Researcher: The target is the uncharacterized 12.7 kDa protein in the trpE 5' region of Spirochaeta aurantia.

Target sequence: MATDASYAAFVVDQAGPRLRVRVGRMFGEYALYVDEKVVGFLCDNRTLLKPTDAGREFFENPEIGHPYPGAKDYWVADDVVEEAPRFQDLLRVTAAALPAPKPRKAKTKTPGAQP

Starting antibody Fv: VH: EVQLVESGGGLVQPGGSLRLSCAASGFTLSKYETNWVRQAPGKGLEWVGEIGPGGDIITTHYAESVKGRFTISRDDSKNSLYLQMNSLKTEDTAVYYCARIEFVIKTPGYTKNDDEPWGQGTTVTVSS VL: DIVMTQTPLSLSVTPGQPASISCKSSQSLQLLPNLHMLNWVLQKPGQSPQRLIYEASNRDSGVPDRFSGSGSGTDFTLKISRVEAEDVGVYYCMQNIEPLTFGQGTKLEIK

In silico complex, binder last:
């Protein structure tokens, strides 16, 4: 499985100028971050987002995908990505529903403190 | 001011091992992709490997010439990066740099990062 | 891996004259119509490498405007409009779409 760098660039471009969105490389695929929270993955040139109650309304019948073997269910958001304003709203509500990034064995960090 | 400082270089015999360190200051190392790059005497720059940002999944990648012999790790509590080099060969002789050079596809909502610091380098000589 | 090929490998220039360095990649470095993941790096004598140009054409902070980058797809150029003594060193193009790779380097000397 692999995702093109140009696809990853397209997805981030669709996220617009106001959100803090980036990707990180993962063995030929990408992790998708909003405000440094992992909101999903780009796998096989498809966008897979973590399911949240707030994000459900953006889908009629969401297709289920898995970014890797044994992963929990993710929603395939390819159709939403194509509509930039809708995609941006979906990213915003998904990130808001997810916990702050987990600190890596750092005793001084407090989870959940994000703007 | 952001800085990277390498250490741990030295003279080692073929087949030996050495661990290089790279200490970061002025930024949180685990928020960025970081690379090891080397330069053999009188030669150009050659990528050695990378370690991705921290988080749920941390990835590493290596040049074919070092895969299986070199391991990159990071200690977030010390804001430091390491290159463990095993089964060293004479062709591994080089100055080794750590550098914050990242694959950065991101929205304008991030501050553009003009800082791609390189350390001063540490010399590894593999010789009998 | 993406192979980066620079020409020339060595360049000797009279002060005040222009210089031009070519970089060709084995694959397109264009990710979006106006996004090319090609950087230029300068290593001055006795120093660590330092980035000059990012995304093909953007100068880093403090880089004089006599340096310019251009190109798209697989073909890129670094130009120095008037070479000065402080410009001596080895220039590398590099890409970071896939595992980082560098061109062979172009050594710039003053005649």
């Amino acid at each position: 499985m692999a995702t093109d760098a140009s696809y990853a660039a397209f997805v981030v471009d669709q996220a617009g100028p106001r959100l803090r969105v980036r990707v990180g490389r993962m063995f030929g695929e990408y992790a998708l971050y909003v405000d440094e929270k992992v909101v999903g993955f780009l796998c096989d040139n498809r966008t897979l987002l973590k399911p949240t109650d707030a994000g459900r309304e953006f889908f009629e019948n969401p297709e289920i995908g898995h970014p890797y073997p044994g992963a929990k269910d993710y929603w395939v958001a390819d159709d939403v990505v194509e509509e930039a304003p809708r995609f941006q709203d979906l990213l915003r509500v998904t990130a808001a529903a997810l916990p702050a990034p987990k600190p890596r064995k750092a005793k001084t960090k407090t989870p959940g403190a994000q703007p | 001011e952001v800085q990277l400082v390498e250490s741990g270089g030295g003279l080692v015999q073929p087949g030996g091992s050495l661990r290089l360190s790279c200490a970061a200051s002025g930024f949180t190392l685990s928020k960025y992709e970081t690379n090891w790059v080397r330069q053999a005497p009188g030669k150009g720059l050659e990528w050695v490997g990378e370690i991705g940002p921290g988080g749920d999944i941390i990835t590493t990648h290596y040049a074919e010439s070092v895969k299986g012999r070199f391991t990159i790790s990071r200690d977030d509590s010390k804001n430091s990066l390491y290159l463990q080099m095993n089964s060293l060969k004479t062709e591994d002789t080089a100055v080794y740099y750590c550098a914050r050079i990242e694959f950065v596809i991101k929205t304008p909502g991030y501050t553009k990062n003009d800082d791609e610091p390189w350390g001063q380098g540490t010399t590894v000589t593999v010789s009998s | 891996d993406i192979v980066m090929t620079q020409t020339p490998l060595s360049l000797s220039v009279t002060p005040g004259q222009p210089a031009s360095i070519s970089c060709k990649s084995s694959q397109s470095l264009q990710l979006l119509p106006n996004l090319h993941m090609l950087n230029w790096v300068l290593q001055k004598p006795g120093q660590s490498p330092q980035r000059l140009i990012y995304e093909a054409s953007n100068r880093d902070s403090g880089v004089p405007d006599r340096f310019s980058g251009s190109g798209s797809g697989t073909d890129f150029t670094l130009k120095i409009s008037r070479v000065e003594a402080e410009d001596v060193g080895v220039y590398y193009c590099m890409q970071n779409i896939e595992p980082l790779t560098f061109g062979q380097g172009t050594k710039l000397e003053i005649k």

Modeller: Every structure and binding outcome here is a computational prediction, not a measurement.

Researcher: With each chain numbered sequentially, the first step is light-chain N96L. Asn96 hydrogen-bonds to target Arg25 through both backbone and side chain. What happens?

Modeller: Predicted affinity is about the same, so the start remains the incumbent, the best design so far and the basis for the next step. Leucine keeps only the backbone bond. The pose shifts, and new contacts near the target's C-terminus may offset the loss.

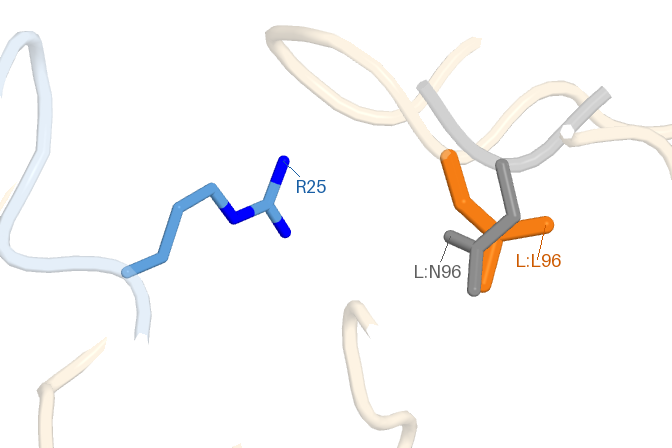
Light-chain N96L beside target Arg25, with the old side chain gray, the new one orange and target residues blue. The close-ups each come from a single predicted structure, whose polar contacts are dashed; the description keeps to bonds found in a majority of the models.

Researcher: What about light-chain N96W, replacing that same partner of Arg25?

Modeller: Predicted affinity is lower. Tryptophan only grazes target Arg25, which also loses its salt bridge to heavy-chain Glu33. The bulky ring probably disturbs the arginine's polar surroundings.

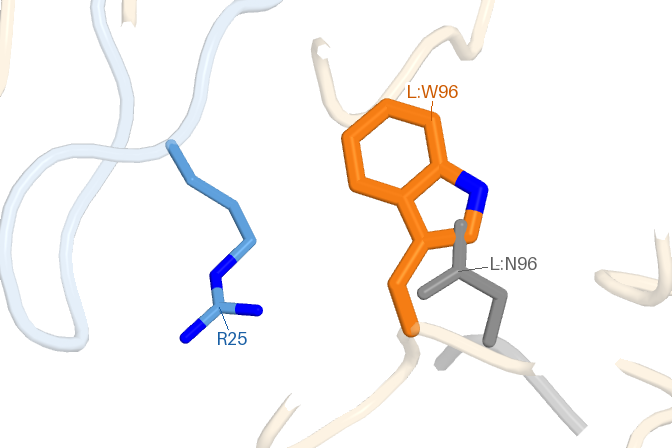
Light-chain N96W beside target Arg25.

Researcher: Next come heavy-chain I105G and P108V, in CDR-H3. Ile105 lies against target Ala8, Ala9, Val12 and Val23 and pairs with Val23's backbone, while Pro108 touches target Pro17.

Modeller: Predicted affinity is far lower, and the binder cannot be placed reliably enough to read new contacts. Glycine plausibly removes a hydrophobic anchor and loosens the loop, but the two edits' effects cannot be separated.

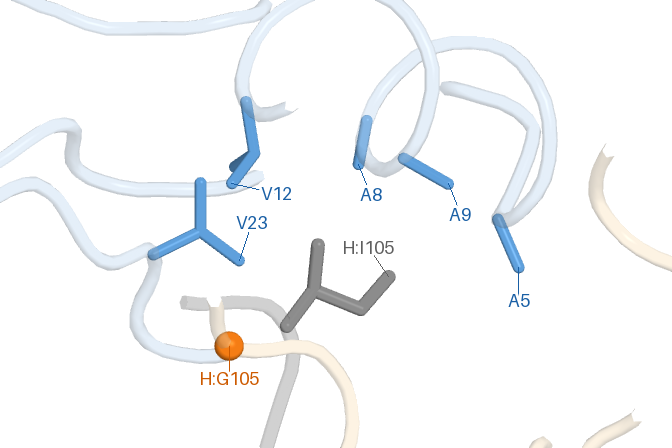
Heavy-chain I105G with target Ala5, Ala8, Ala9, Val12 and Val23.

Researcher: And heavy-chain F103Y? This CDR-H3 ring sits among target Ala5, Val23, Arg25 and Tyr30.

Modeller: Predicted affinity hardly moves, and the incumbent stays. In a shifted pose, tyrosine hydrogen-bonds to target Tyr30 and loses Ala5 while keeping its other neighbours. The gains and losses may cancel.

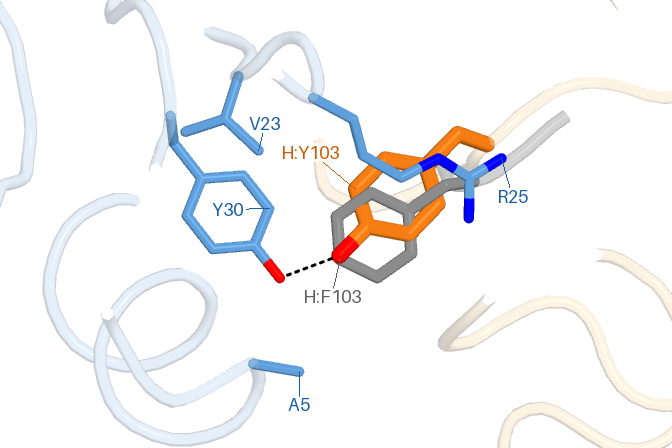
Heavy-chain F103Y with target Ala5, Val23, Arg25 and Tyr30.

Researcher: Heavy-chain G109A changes a CDR-H3 glycine whose backbone bonds to that of target Pro17. How does it fare?

Modeller: Predicted affinity is higher, making this the incumbent. The pose shifts, and alanine keeps the bond while touching target Arg18, Leu19 and Arg20. Its methyl group probably fills space against that loop and may also restrain the binder's backbone.

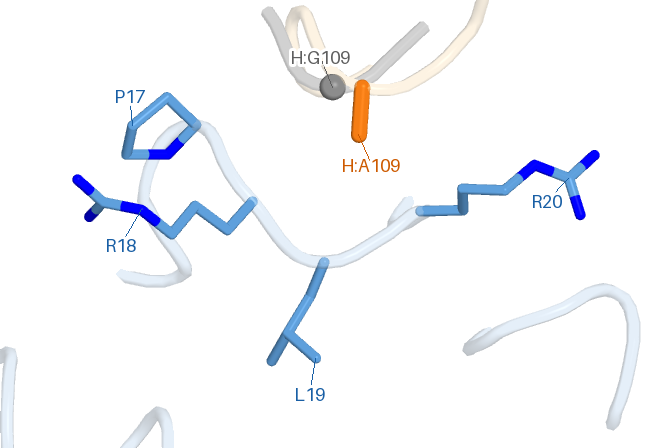
Heavy-chain G109A with target Pro17, Arg18, Leu19 and Arg20.

Researcher: What does light-chain N96L do on this incumbent, where Asn96 still bonds to target Arg25 through backbone and side chain?

Modeller: Here predicted affinity is lower. Leucine has no lasting target contact, and neighbouring light-chain Ile97 loses its backbone bond to Arg25. The same edit is neutral in the starting design, so its cost seems to depend on the pose.

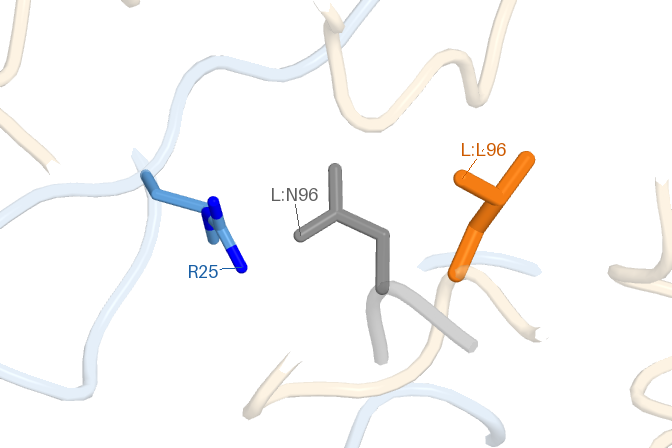
Light-chain N96L near target Arg25.

Researcher: Heavy-chain S30T adds a methyl group to a CDR-H1 serine that hydrogen-bonds to target Arg104. Does it matter?

Modeller: Predicted affinity is essentially unchanged, and serine stays. Threonine makes no consistent contact with the target, but the pose shifts so that heavy-chain Ile57 meets target Tyr68 and heavy-chain Thr59 meets target Met26. Those contacts may compensate, or the lost bond may contribute little.

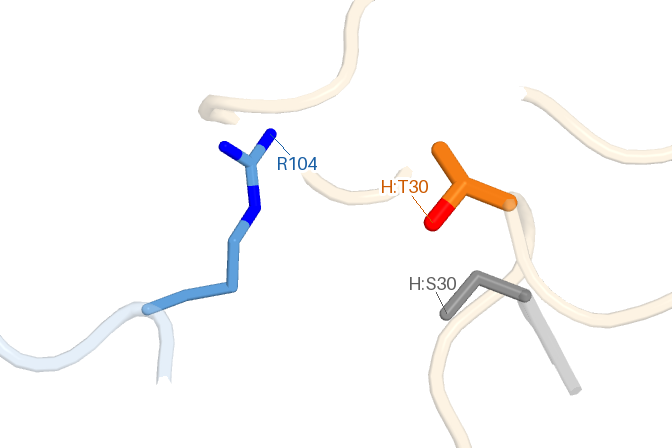
Heavy-chain S30T near target Arg104.

Researcher: And light-chain N96D, which swaps the amide bonded to target Arg25 for a carboxylate?

Modeller: That gives lower predicted affinity. Aspartate retains the backbone bond but forms no salt bridge, and heavy-chain Ile57 and Thr59 lose contact with target Phe27. Opposite charges need suitable geometry to pair, which this position apparently lacks.

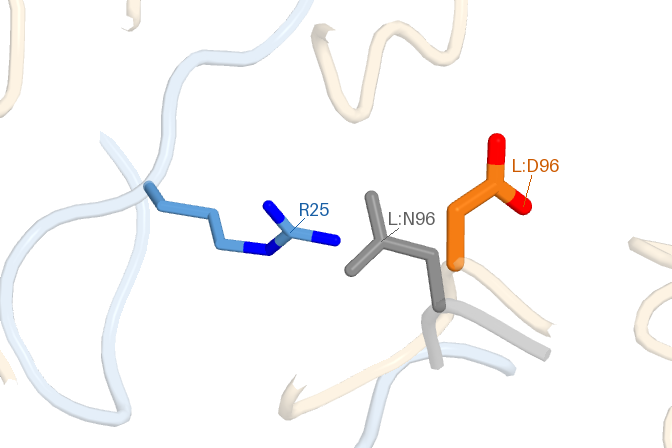
Light-chain N96D beside target Arg25.

Researcher: The next step combines heavy-chain P108I with light-chain N96D. The proline rests against target Pro17, and the asparagine bonds to target Arg25 as before.

Modeller: Predicted affinity is slightly higher, so both edits join G109A in the incumbent. Isoleucine still touches target Pro17, and aspartate again keeps only its backbone bond. The pose shifts, bringing heavy-chain Thr28 and Lys31 into backbone hydrogen bonds with target Arg104, while heavy-chain Ala109 loses its bond to Pro17. Since N96D alone is unfavorable, the gain probably comes from P108I or the combination. Removing the proline ring may let the loop settle differently.

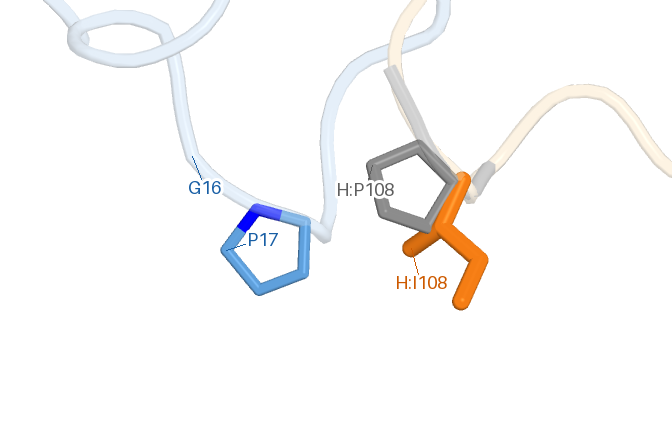
Heavy-chain P108I with target Gly16 and Pro17.

Researcher: What about heavy-chain Y32Q and K106W together? Tyr32, in CDR-H1, lies against target Arg104, and Lys106, in CDR-H3, against target Arg22.

Modeller: The pair has far lower predicted affinity. Glutamine finds no stable partner, while tryptophan keeps target Arg22 and reaches Pro111 and Gly112. The pose changes, and heavy-chain Thr28 and Lys31 let go of target Arg104. Losing an aromatic face beside that arginine could be responsible, as could tryptophan displacing the target's C-terminal tail. Neither edit appears alone, so the cause stays open.

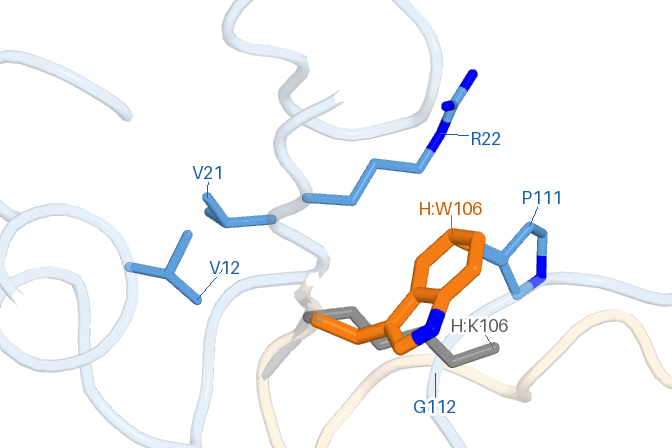
Heavy-chain K106W with target Val12, Val21, Arg22, Pro111 and Gly112.

Researcher: Heavy-chain E102W replaces a CDR-H3 glutamate that forms a salt bridge with target Arg104. What follows?

Modeller: Predicted affinity is far lower than the incumbent's. Tryptophan lies against target Arg22 instead, the pose shifts, and heavy-chain Thr28 and Lys31 again lose Arg104. The negative charge probably helps hold that arginine where CDR-H1 can reach it, a job a large neutral ring does poorly.

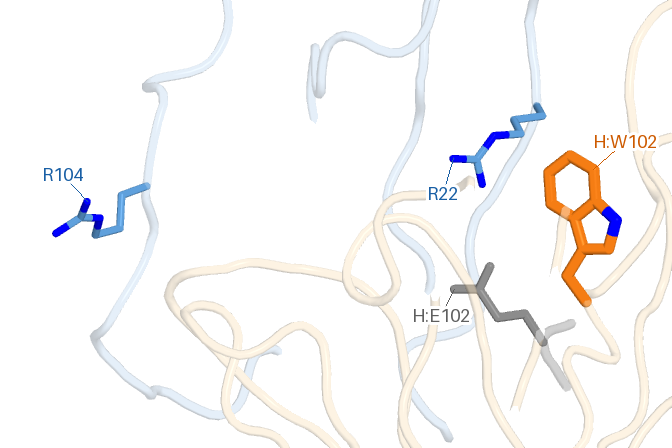
Heavy-chain E102W with target Arg22 and Arg104.

Researcher: Now heavy-chain F103Q with light-chain L31V. In this incumbent, Phe103 touches target Ala5, Arg25 and Tyr30, and Leu31 touches Ala5, Ser6 and Ala9 on the target's helix.

Modeller: Together they leave predicted affinity far lower. Valine keeps leucine's neighbours. Glutamine stays against target Arg25 and Tyr30 and hydrogen-bonds to the latter, but loses Ala5. The pose shifts, and CDR-H1 bonds to target Arg104 are lost. Tyrosine at heavy-chain 103 makes a similar trade without penalty, which suggests that the aromatic ring matters, though the shorter light-chain side chain may also contribute.

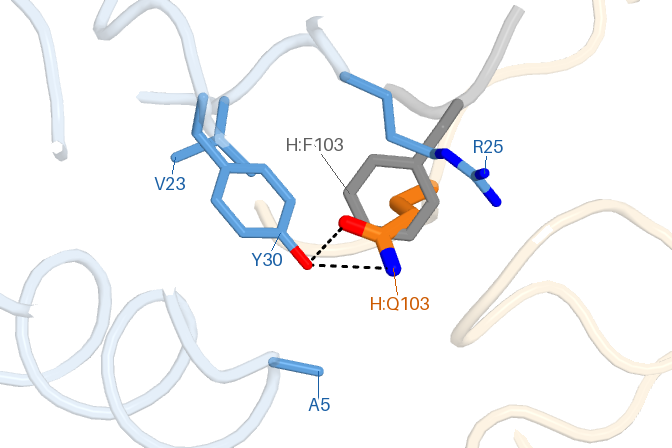
Heavy-chain F103Q with target Ala5, Val23, Arg25 and Tyr30.

Researcher: Heavy-chain G52E changes a CDR-H2 glycine that has no regular contact with the target. How does that compare?

Modeller: It has higher predicted affinity and becomes the incumbent. Glutamate lies along target Arg25 and Met26 and hydrogen-bonds to the backbone of Met26, Phe27 and Gly28, where a strand runs into a loop. The side chain probably spans an empty gap, and a carboxylate is well suited to accepting bonds from the backbone NH groups of such a turn.

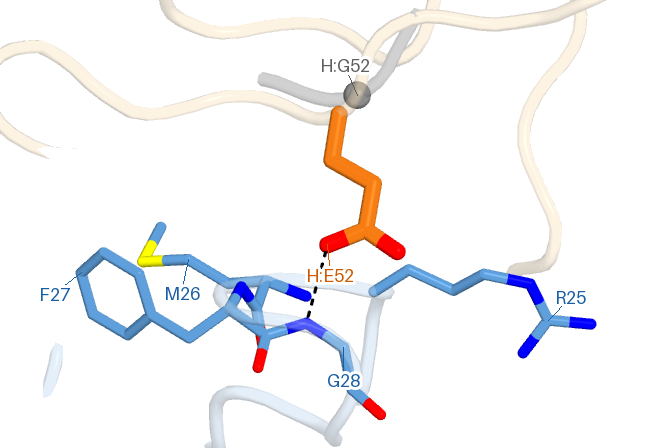
Heavy-chain G52E with target Arg25, Met26, Phe27 and Gly28.

Researcher: And heavy-chain K106R with T111G? Lys106 touches target Arg22, whereas heavy-chain Thr111 has no persistent target partner.

Modeller: There is no appreciable change in predicted affinity, so neither edit is kept. Arginine stays against target Arg22, and glycine makes no lasting contact. Heavy-chain Tyr110 gains a hydrogen bond to Arg22, while heavy-chain Pro53 loses target Arg25. One long basic side chain seems to stand in for the other.

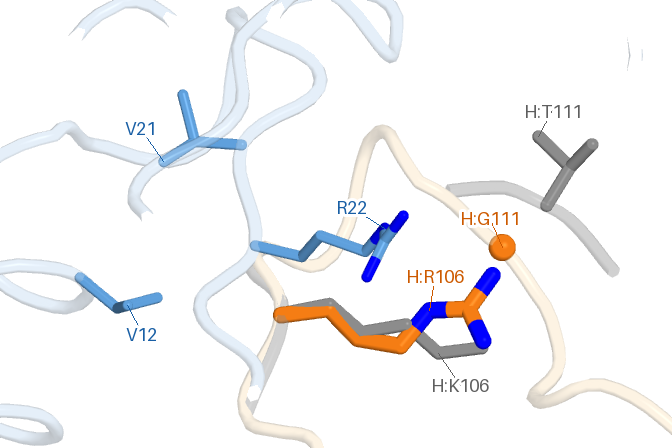
Heavy-chain K106R and T111G with target Val12, Val21 and Arg22.

Researcher: Heavy-chain A109G restores the starting glycine, where alanine now rests against target Arg18, Leu19 and Arg20. What is the result?

Modeller: Predicted affinity is lower, so alanine stays. Glycine only brushes target Pro17, and adjacent heavy-chain Ile108 loses its contact with that proline. This agrees with the earlier step in the other direction: the methyl group appears to seat the tip of CDR-H3 against the target loop.

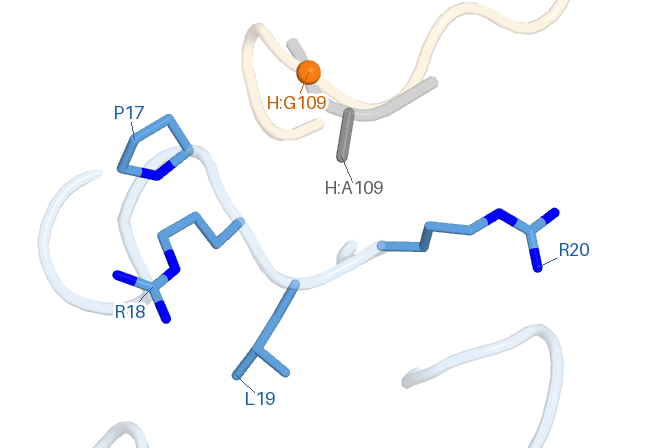
Heavy-chain A109G with target Pro17, Arg18, Leu19 and Arg20.

Researcher: What does heavy-chain K106R do alone, at the lysine beside target Arg22?

Modeller: Predicted affinity stays about level, and the incumbent keeps lysine. Arginine still touches target Arg22 but comes close to the like charge of target Arg104. Heavy-chain Glu52 gains a salt bridge to target Arg25 and loses its bond to Met26's backbone. These changes may balance out.

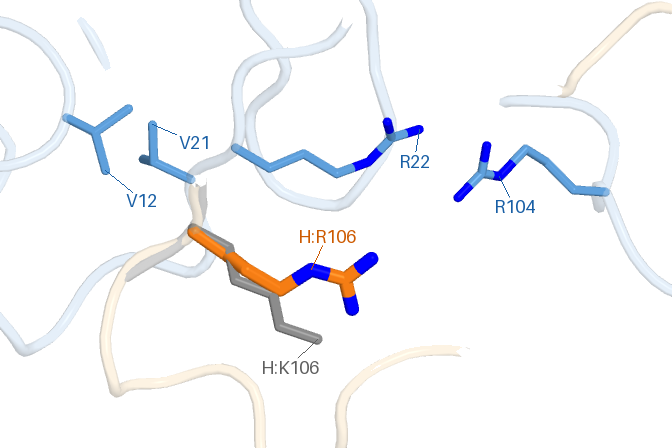
Heavy-chain K106R with target Val12, Val21, Arg22 and Arg104.

Researcher: Which variant ranks best overall?

Modeller: The one carrying heavy-chain G52E, P108I and G109A with light-chain N96D. Its predicted affinity is far higher than the start's, and its interface is modelled with confidence.

Final antibody Fv: VH: EVQLVESGGGLVQPGGSLRLSCAASGFTLSKYETNWVRQAPGKGLEWVGEIEPGGDIITTHYAESVKGRFTISRDDSKNSLYLQMNSLKTEDTAVYYCARIEFVIKTIAYTKNDDEPWGQGTTVTVSS VL: DIVMTQTPLSLSVTPGQPASISCKSSQSLQLLPNLHMLNWVLQKPGQSPQRLIYEASNRDSGVPDRFSGSGSGTDFTLKISRVEAEDVGVYYCMQDIEPLTFGQGTKLEIK

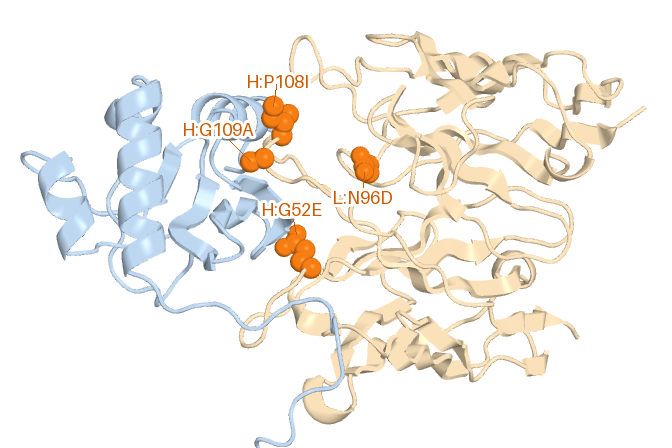
The whole final complex, with the target pale blue, the binder pale orange and the side chains that differ from the start as orange spheres.

Researcher: What does this target want from a binder?

Modeller: The predictions favor a CDR-H3 that pairs backbone to backbone with the target's strand, through heavy-chain Ile105 at target Val23 and heavy-chain Thr107 at target Val21. Around that pairing they favor a hydrophobic side chain at heavy-chain 105 against the target's helix and an aromatic ring at heavy-chain 103, although the evidence for both rests largely on paired edits. At the loop's tip, alanine is preferred to glycine at heavy-chain 109, and isoleucine at 108 may help slightly. Either lysine or arginine serves at heavy-chain 106.

They also favor acidic side chains in particular places: heavy-chain Glu52 at the backbone of target Met26 to Gly28, heavy-chain Glu33 at target Arg25, and heavy-chain Glu102 at target Arg104, which CDR-H1 also holds. Charge alone is not enough, since aspartate at light-chain 96 lowers predicted affinity as a single edit.

The predictions argue against bulky hydrophobic residues at light-chain 96, against tryptophan in place of heavy-chain Glu102, and against trimming the contacting side chains of CDR-H3 to glycine.